# Antibody Fv variants against a D-alanyl-D-alanine dipeptidase

The target is D-alanyl-D-alanine dipeptidase from Porphyromonadaceae: MDVKMRAYGLVDISEVDSTIMVDLMYSRSDNFMQADVYEDFATAYLTPDFAAKIERAQQILREERGDRYSIIIYDAARPLSVQQRMWDLVKDTPSKVYVAPVSKRGGGRHNYGVAVDMSLYDKESGQPLDMGSPVDHFGIRAHINNEASLVKQGLITREAMKNRQYLFHLMDRVGLRPIRKEWWHFQERNSIREVREQNRLLDF

Starting Fv, numbered sequentially along each chain: VH: QVQLQESGPGLVKPSQTLSLTCSFSGFPFNDVIIALGWIRQPSGKGLEWLAHINVNDIKHYNPSLKSRLTISKDTSKNQVSLKITSVTAADTAVYFCARYDAQDRNFDSWGQGTLVTVSS VL: DIQMTQSTSSLSASVGDRVTITCRASQSIRSYLNWYQQKPGKAVKLLIYWASSLQSGVPSRFSGSGSGTDYTLTISSLQQEDFATYFCQQNYNGPWTFGQGTKLEIK

Co-folded model of the target and the binder:
Amino acid sequence: MDVKMRAYGLVDISEVDSTIMVDLMYSRSDNFMQADVYEDFATAYLTPDFAAKIERAQQILREERGDRYSIIIYDAARPLSVQQRMWDLVKDTPSKVYVAPVSKRGGGRHNYGVAVDMSLYDKESGQPLDMGSPVDHFGIRAHINNEASLVKQGLITREAMKNRQYLFHLMDRVGLRPIRKEWWHFQERNSIREVREQNRLLDF
Amino acid sequence: QVQLQESGPGLVKPSQTLSLTCSFSGFPFNDVIIALGWIRQPSGKGLEWLAHINVNDIKHYNPSLKSRLTISKDTSKNQVSLKITSVTAADTAVYFCARYDAQDRNFDSWGQGTLVTVSS
Amino acid sequence: DIQMTQSTSSLSASVGDRVTITCRASQSIRSYLNWYQQKPGKAVKLLIYWASSLQSGVPSRFSGSGSGTDYTLTISSLQQEDFATYFCQQNYNGPWTFGQGTKLEIK
Repeated sequence: MDVKMRAYGLVDISEVDSTIMVDLMYSRSDNFMQADVYEDFATAYLTPDFAAKIERAQQILREERGDRYSIIIYDAARPLSVQQRMWDLVKDTPSKVYVAPVSKRGGGRHNYGVAVDMSLYDKESGQPLDMGSPVDHFGIRAHINNEASLVKQGLITREAMKNRQYLFHLMDRVGLRPIRKEWWHFQERNSIREVREQNRLLDF
Repeated sequence: QVQLQESGPGLVKPSQTLSLTCSFSGFPFNDVIIALGWIRQPSGKGLEWLAHINVNDIKHYNPSLKSRLTISKDTSKNQVSLKITSVTAADTAVYFCARYDAQDRNFDSWGQGTLVTVSS
Repeated sequence: DIQMTQSTSSLSASVGDRVTITCRASQSIRSYLNWYQQKPGKAVKLLIYWASSLQSGVPSRFSGSGSGTDYTLTISSLQQEDFATYFCQQNYNGPWTFGQGTKLEIK
């Protein structure tokens, strides 16, 4: 898989900045699908331009919060073969709403190497910052732009709201935004049409 | 309302196979996120996770016991079953059926347990 | 395998007391830590998941905290119905393992 990622022009984020932590959640069986869909692959790839934005975010984080904190990446470039395996696990279940079906143009931005699922990690505590939910919690606690209401309802803490506010501000400064239902997913503000025109589909 | 009910033989002789059944109701067993499984507790001791199974027949076993365990499901009967081969006195325990939530990574519903005694 | 240690096996307290139960993991478990309550003859009950998230229907006097390897369950004002055995459990890496339990008894 590494050979194909590089042949498609993608870069290994650990070679761009070795201080960025990587823990691909779909290369383990403890994800929401309870299956390892990457099969012996645990390297995070991104397009060179997208990887540079993640590197810049890591540099800003280091300048503002010191070496105690790091970006941690849970998913990045996702080939169509992996997207298809995920879809096959969920397509006949209520969880199908969480995985885009595979089309000739892929399922989404991950299939072009221009999306990342990530959080901020605290090396002193040995864990990610509290963001109000784990990654891949698909309920209302994971939705963005409603954090004050979620705090008032007791669904997330005030600390989690502040941590998300910082994360969103950090990523905004490098041109990346979360999506409405997933605080951990970051992508550019361009349209999916622009993504498809400017990037190569990972059709392996 | 989620309900889990264990059923087992009560008494098993050493070297035989222990068979357990969990009957469940109050939720659909149709989501990849949910698994049903088994946790046991020897008398006066802690809890030991054994196995769980999801709707796609994806199975996870405690590696220390894997060679003796078989988990299976019968969705038409709303049942999950566990077999433990070659039992010894060390397998004497209360056996719990439990529902695992893979999204939040916890056992959110438990049965009351069934005692199995392995008598030499 | 990740070992979970509850160093106190038994604890005596009175109604109204603040009680703290501790749990230590043999390696960092990144807050994938659950707390369960067990009473004789009853189904085990999930109290806390993800170190500090309160399960629905659990009274607010229960709280969880901790990070890395060290975790605590706190009962802010002990009630009569809280006398039980309490187990921690890690869900960071398989096999899923439990602490030995802490029995909370009436003083």

All structures and outcomes here are model predictions, and none has been tested experimentally.

## The CDR1 loops and their surroundings

The first candidate combines heavy I34->Y in CDR-H1 with heavy N106->K in CDR-H3. I34 only grazes target Q34, and N106 has no stable contact. As a result of these swaps, predicted affinity rises, and the candidate becomes the current lead. Heavy Y34 forms a backbone hydrogen bond to target Q34, while K106 stays unengaged. Elsewhere, heavy N56 settles against target L89, and light G68 loses its backbone bond to target S125. CDR-H1 may be better seated, but neither swap can be credited alone.

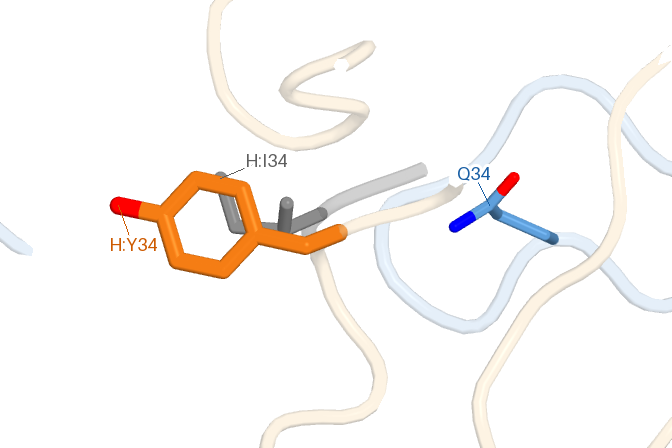
Heavy I34->Y beside target Q34, with the old side chain gray, the new one orange and the target blue. Here and below, any dashes link polar atoms that lie close in one sampled model; only those that persist from model to model count as bonds in the text.

Light I29->V shortens a CDR-L1 residue that makes no lasting target contact. With this swap, modelled binding improves, and it is carried forward. V29 does not engage the target either, so the contacts leave the gain unexplained.

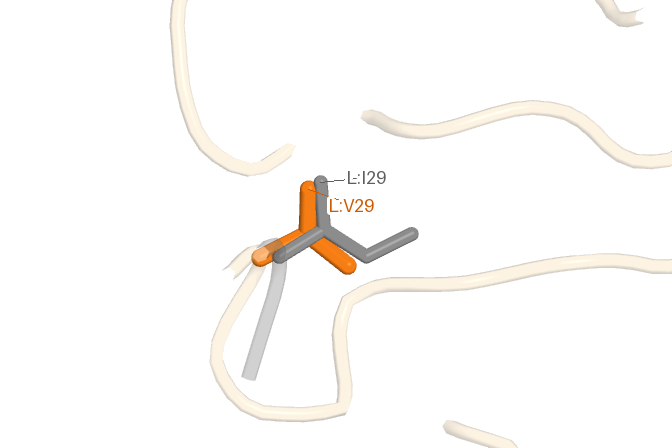
Light I29->V, with no target residue near enough to draw.

The next candidate pairs heavy N30->F with light W50->N. Heavy N30 skims target D92, T93 and P94, while W50, in CDR-L2, rests on target P134. Scoring the pair suggests poorer binding, and the current lead stands. Heavy F30 lies against P94, but light N50 scarcely reaches P134. Losing an aromatic ring against proline may cost more than the new contact returns, though the swaps are not separated.

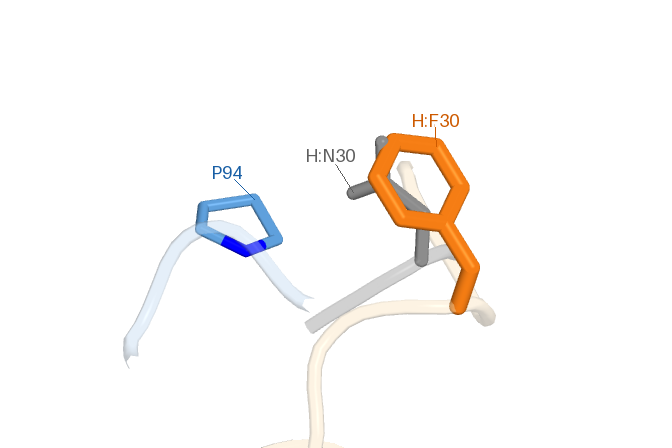
Heavy N30->F beside target P94.

## Around the target's D23–Q34 stretch and L89

Heavy A102->R comes with light S28->Y. A102, in CDR-H3, sits against target F32 and Q34, and S28 touches target G126 and hydrogen-bonds to its backbone. As a result of the pair, predicted affinity falls sharply, and both swaps are dropped. Heavy R102 adds a salt bridge to target D136 and bonds to the backbone of target D30 and N31, while light Y28 engages target S125 and Q127. Despite further new contacts nearby, heavy I33 leaves target F32, and heavy Y34 and R105 lose hydrogen bonds to target Q34 and D30, respectively. The added bulk plausibly displaces loops that already fit.

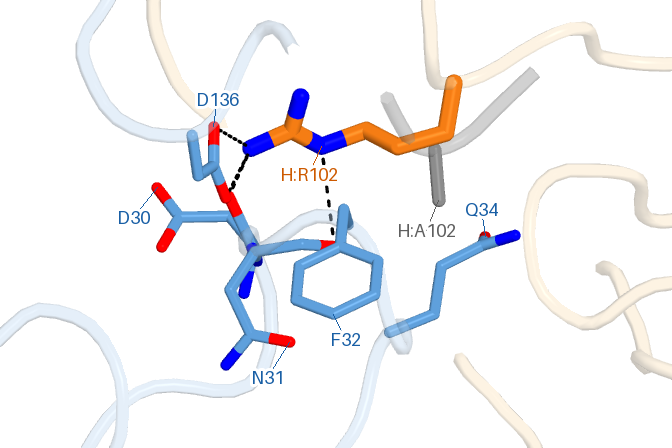
Heavy A102->R among target D30, N31, F32, Q34 and D136.

Heavy N56->D alters a CDR-H2 residue that leans on target L89 and hydrogen-bonds to its backbone. With aspartate here, computed binding weakens greatly, so N56 stays. D56 still touches L89, but the bond is gone. The likely reason is that the asparagine amide can donate a hydrogen to a backbone carbonyl, which a carboxylate cannot.

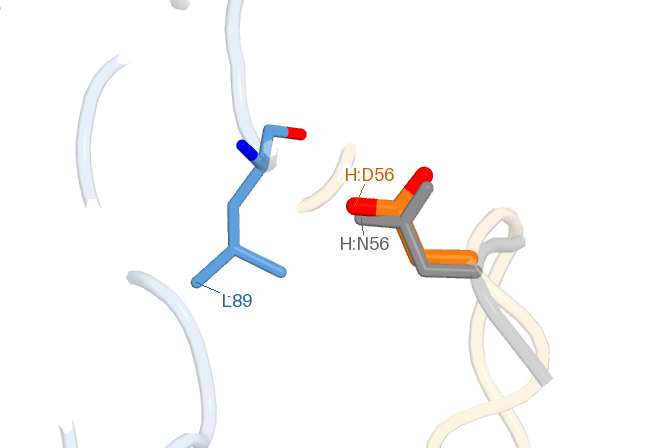
Heavy N56->D beside target L89.

Light R30->I replaces a CDR-L1 arginine that forms a salt bridge with target D23 and lies along target Q127 and P128. Scoring this swap suggests poorer binding, and the arginine is retained. Isoleucine preserves the packing on Q127 and P128, which points to the missing charge pair as the cost.

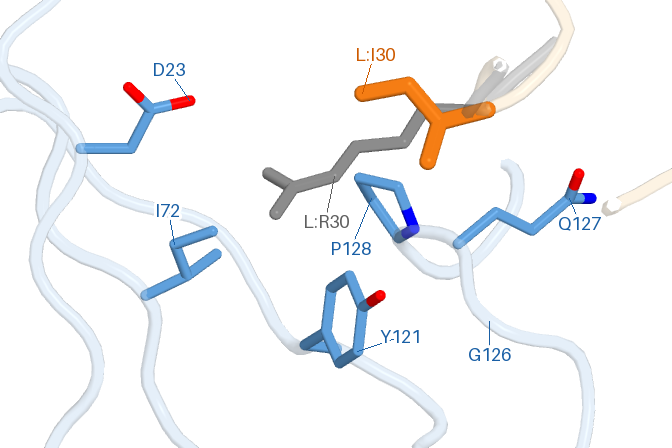
Light R30->I with target D23, I72, Y121, G126, Q127 and P128.

Heavy V32->F is combined with light W50->F. V32 nestles against target M33 and makes a backbone hydrogen bond to target Q34, while W50 contacts target P134. As a result of these swaps, much predicted affinity is lost, and neither is kept. The model cannot place this candidate reliably, so its contacts are unknown. A phenyl ring may overfill the valine's space, but the light-chain swap could also contribute.

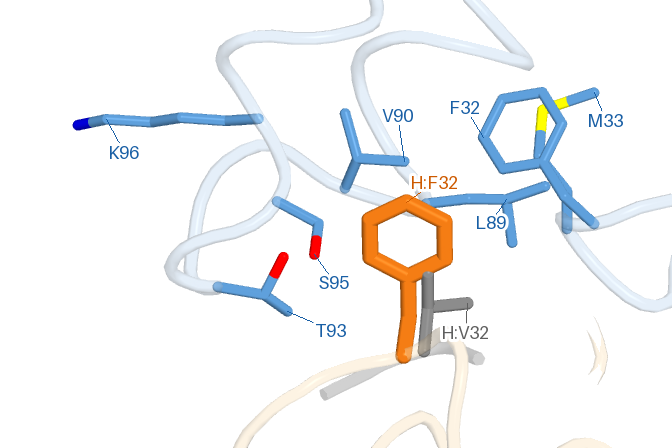
Heavy V32->F with target F32, M33, L89, V90, T93, S95 and K96.

Light N93->R lengthens a CDR-L3 residue that only brushes target R28 and D30. With this swap, predicted binding improves, and the candidate becomes the current lead. R93 forms salt bridges with target D23 and D30 and lies against target R28, while heavy H60 gains packing and a hydrogen bond with target S29. Attraction to the aspartates appears to outweigh repulsion from R28.

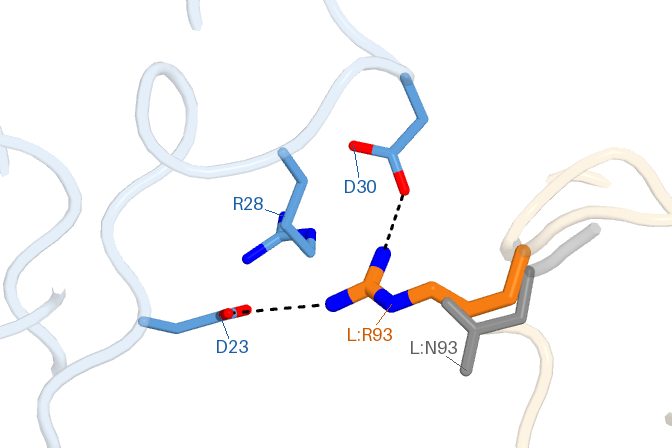
Light N93->R among target D23, R28 and D30.

## The heavy-chain loops and light CDR2

Heavy N30->D puts a charge on the CDR-H1 residue that skims target D92, T93 and P94. Scoring it suggests essentially unchanged binding, and the current lead stands. The aspartate rests on P94, as phenylalanine does at this position, so that contact seems to add little.

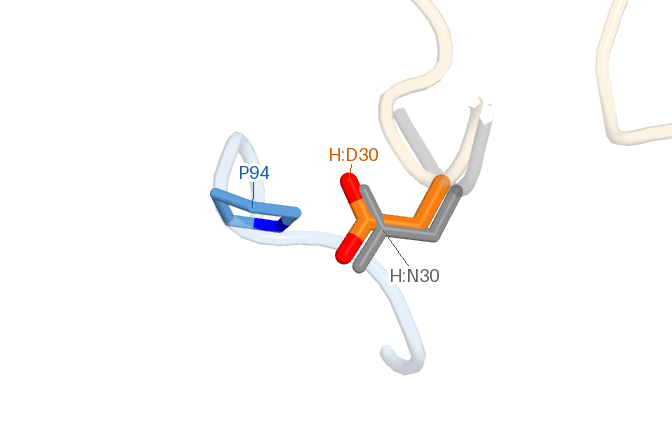
Heavy N30->D beside target P94.

Heavy N54->D changes a CDR-H2 residue in marginal contact with target M33 and Q34. As a result, predicted affinity is neither gained nor lost, and the swap is set aside. D54 remains marginal, while heavy I33 and H60 lose hydrogen bonds to target Q34 and S29, respectively. The contacts do not explain why those losses are tolerated.

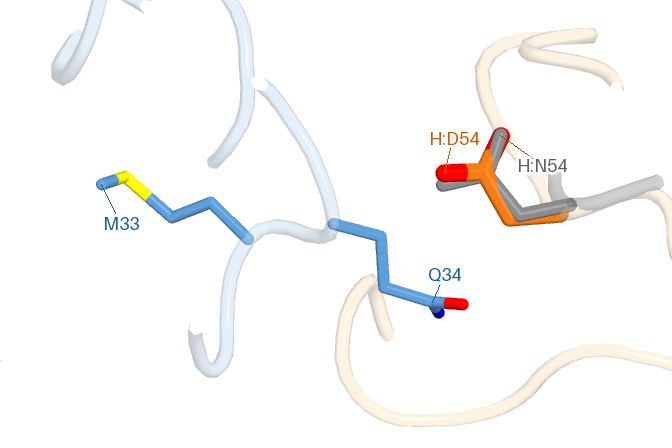
Heavy N54->D near target M33 and Q34.

Heavy I58->M, also in CDR-H2, replaces a side chain at the fringe of target M33, Q34, A35 and L89. With methionine, modelled binding holds steady, and I58 is kept. M58 reaches A35, probably too small a hydrophobic contact to matter.

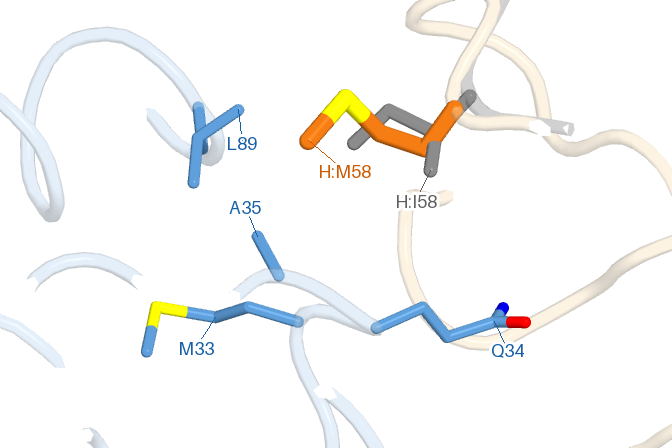
Heavy I58->M near target M33, Q34, A35 and L89.

Heavy D104->Q removes the charge from a CDR-H3 residue that grazes target H137. Scoring this swap suggests far poorer binding, and it is discarded. No dependable bound arrangement emerges, and so faint a contact does not account for the loss. The aspartate may instead help shape CDR-H3.

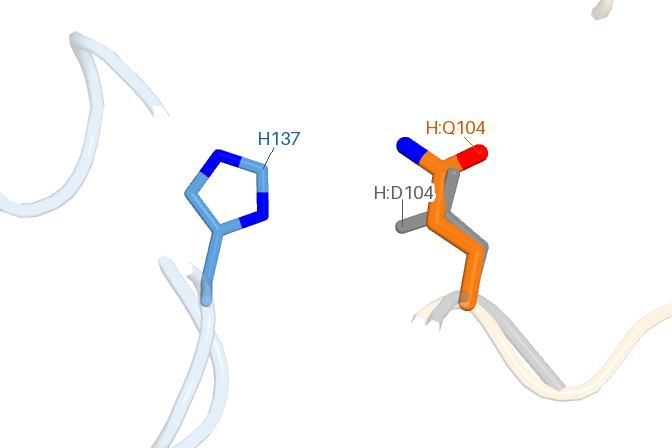
Heavy D104->Q near target H137, with the variant laid onto the current lead's pose.

Heavy N54->L is paired with light W50->Y. N54 brushes target M33 and Q34, and in the current lead W50 covers target G132, S133 and P134. As a result of the pair, computed affinity stays about level, and neither swap is adopted. Light Y50 retains only P134. Heavy L54 and Y100 meet target Q34, and heavy D31 bonds to target T93. However, heavy I33 and Y34 lose their backbone bonds to Q34, and heavy N56 loses its bond to target L89. These gains and losses may cancel.

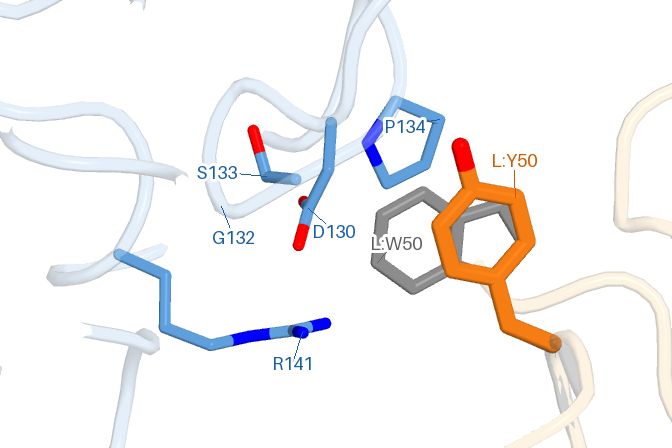
Light W50->Y with target D130, G132, S133, P134 and R141.

Heavy Y34->H changes the ring on a residue that makes a backbone hydrogen bond to target Q34. With histidine, predicted binding holds steady, and tyrosine stays. H34 makes the same bond, consistent with a main-chain contact that either ring can support.

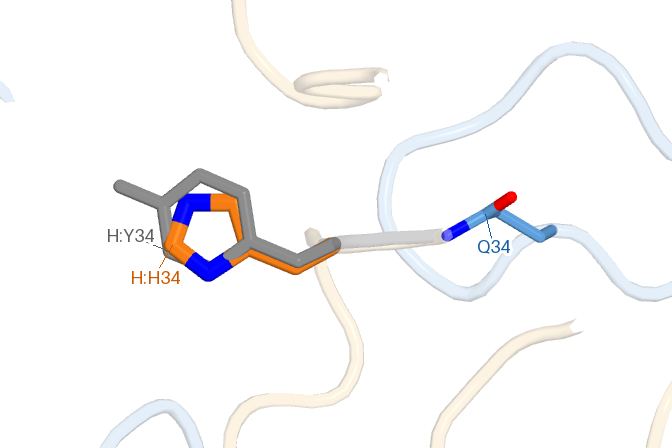
Heavy Y34->H beside target Q34.

Heavy H52->S shrinks a CDR-H2 residue that hardly reaches target Q34. Scoring the swap suggests little change in binding, and the current lead stands. S52 has no persistent contact, and heavy R105 loses its salt bridge to target D30. That bridge may be dispensable when light R93 also pairs with D30.

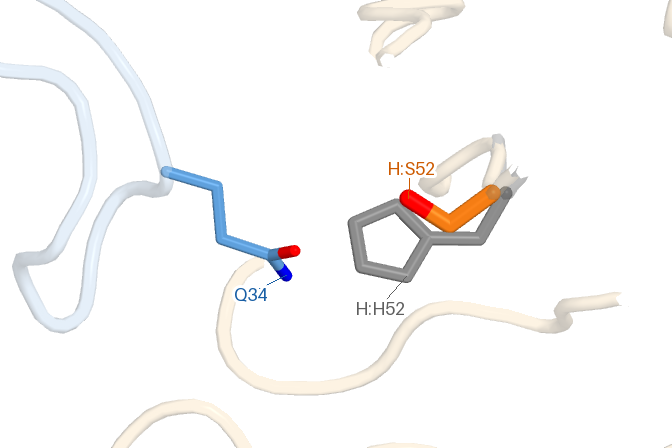
Heavy H52->S near target Q34.

## The interface as a whole

The best design carries heavy I34->Y and N106->K with light I29->V and N93->R, and is predicted to bind far better than the start, with a confidently modelled interface.

Final sequence: VH: QVQLQESGPGLVKPSQTLSLTCSFSGFPFNDVIYALGWIRQPSGKGLEWLAHINVNDIKHYNPSLKSRLTISKDTSKNQVSLKITSVTAADTAVYFCARYDAQDRKFDSWGQGTLVTVSS VL: DIQMTQSTSSLSASVGDRVTITCRASQSVRSYLNWYQQKPGKAVKLLIYWASSLQSGVPSRFSGSGSGTDYTLTISSLQQEDFATYFCQQNYRGPWTFGQGTKLEIK

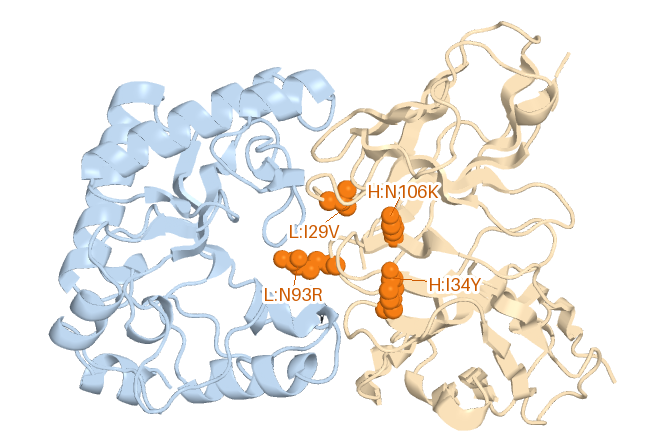
The final complex, with the target pale blue, the binder pale orange and side chains that differ from the start as orange spheres.

The predictions favor a heavy chain whose residues 32 to 34 make backbone hydrogen bonds to target Q34, with tyrosine or histidine at heavy 34. They favor a hydrogen-bond donor such as asparagine at heavy 56, facing the backbone of target L89, and aspartate at heavy 104. On the light chain, they favor arginines at 30 and 93 to meet the acidic patch of target D23 and D30. Tryptophan, or possibly tyrosine, at light 50 suits target P134.

The predictions disfavor aspartate at heavy 56, glutamine at heavy 104 and loss of the charge at light 30. Bulky replacements for heavy V32 and A102 also look risky, although that evidence comes from paired swaps. Heavy 30, 52, 54 and 58 tolerate some change without predicted gain, so extra contacts there appear to matter less than a close backbone fit and complementary charge.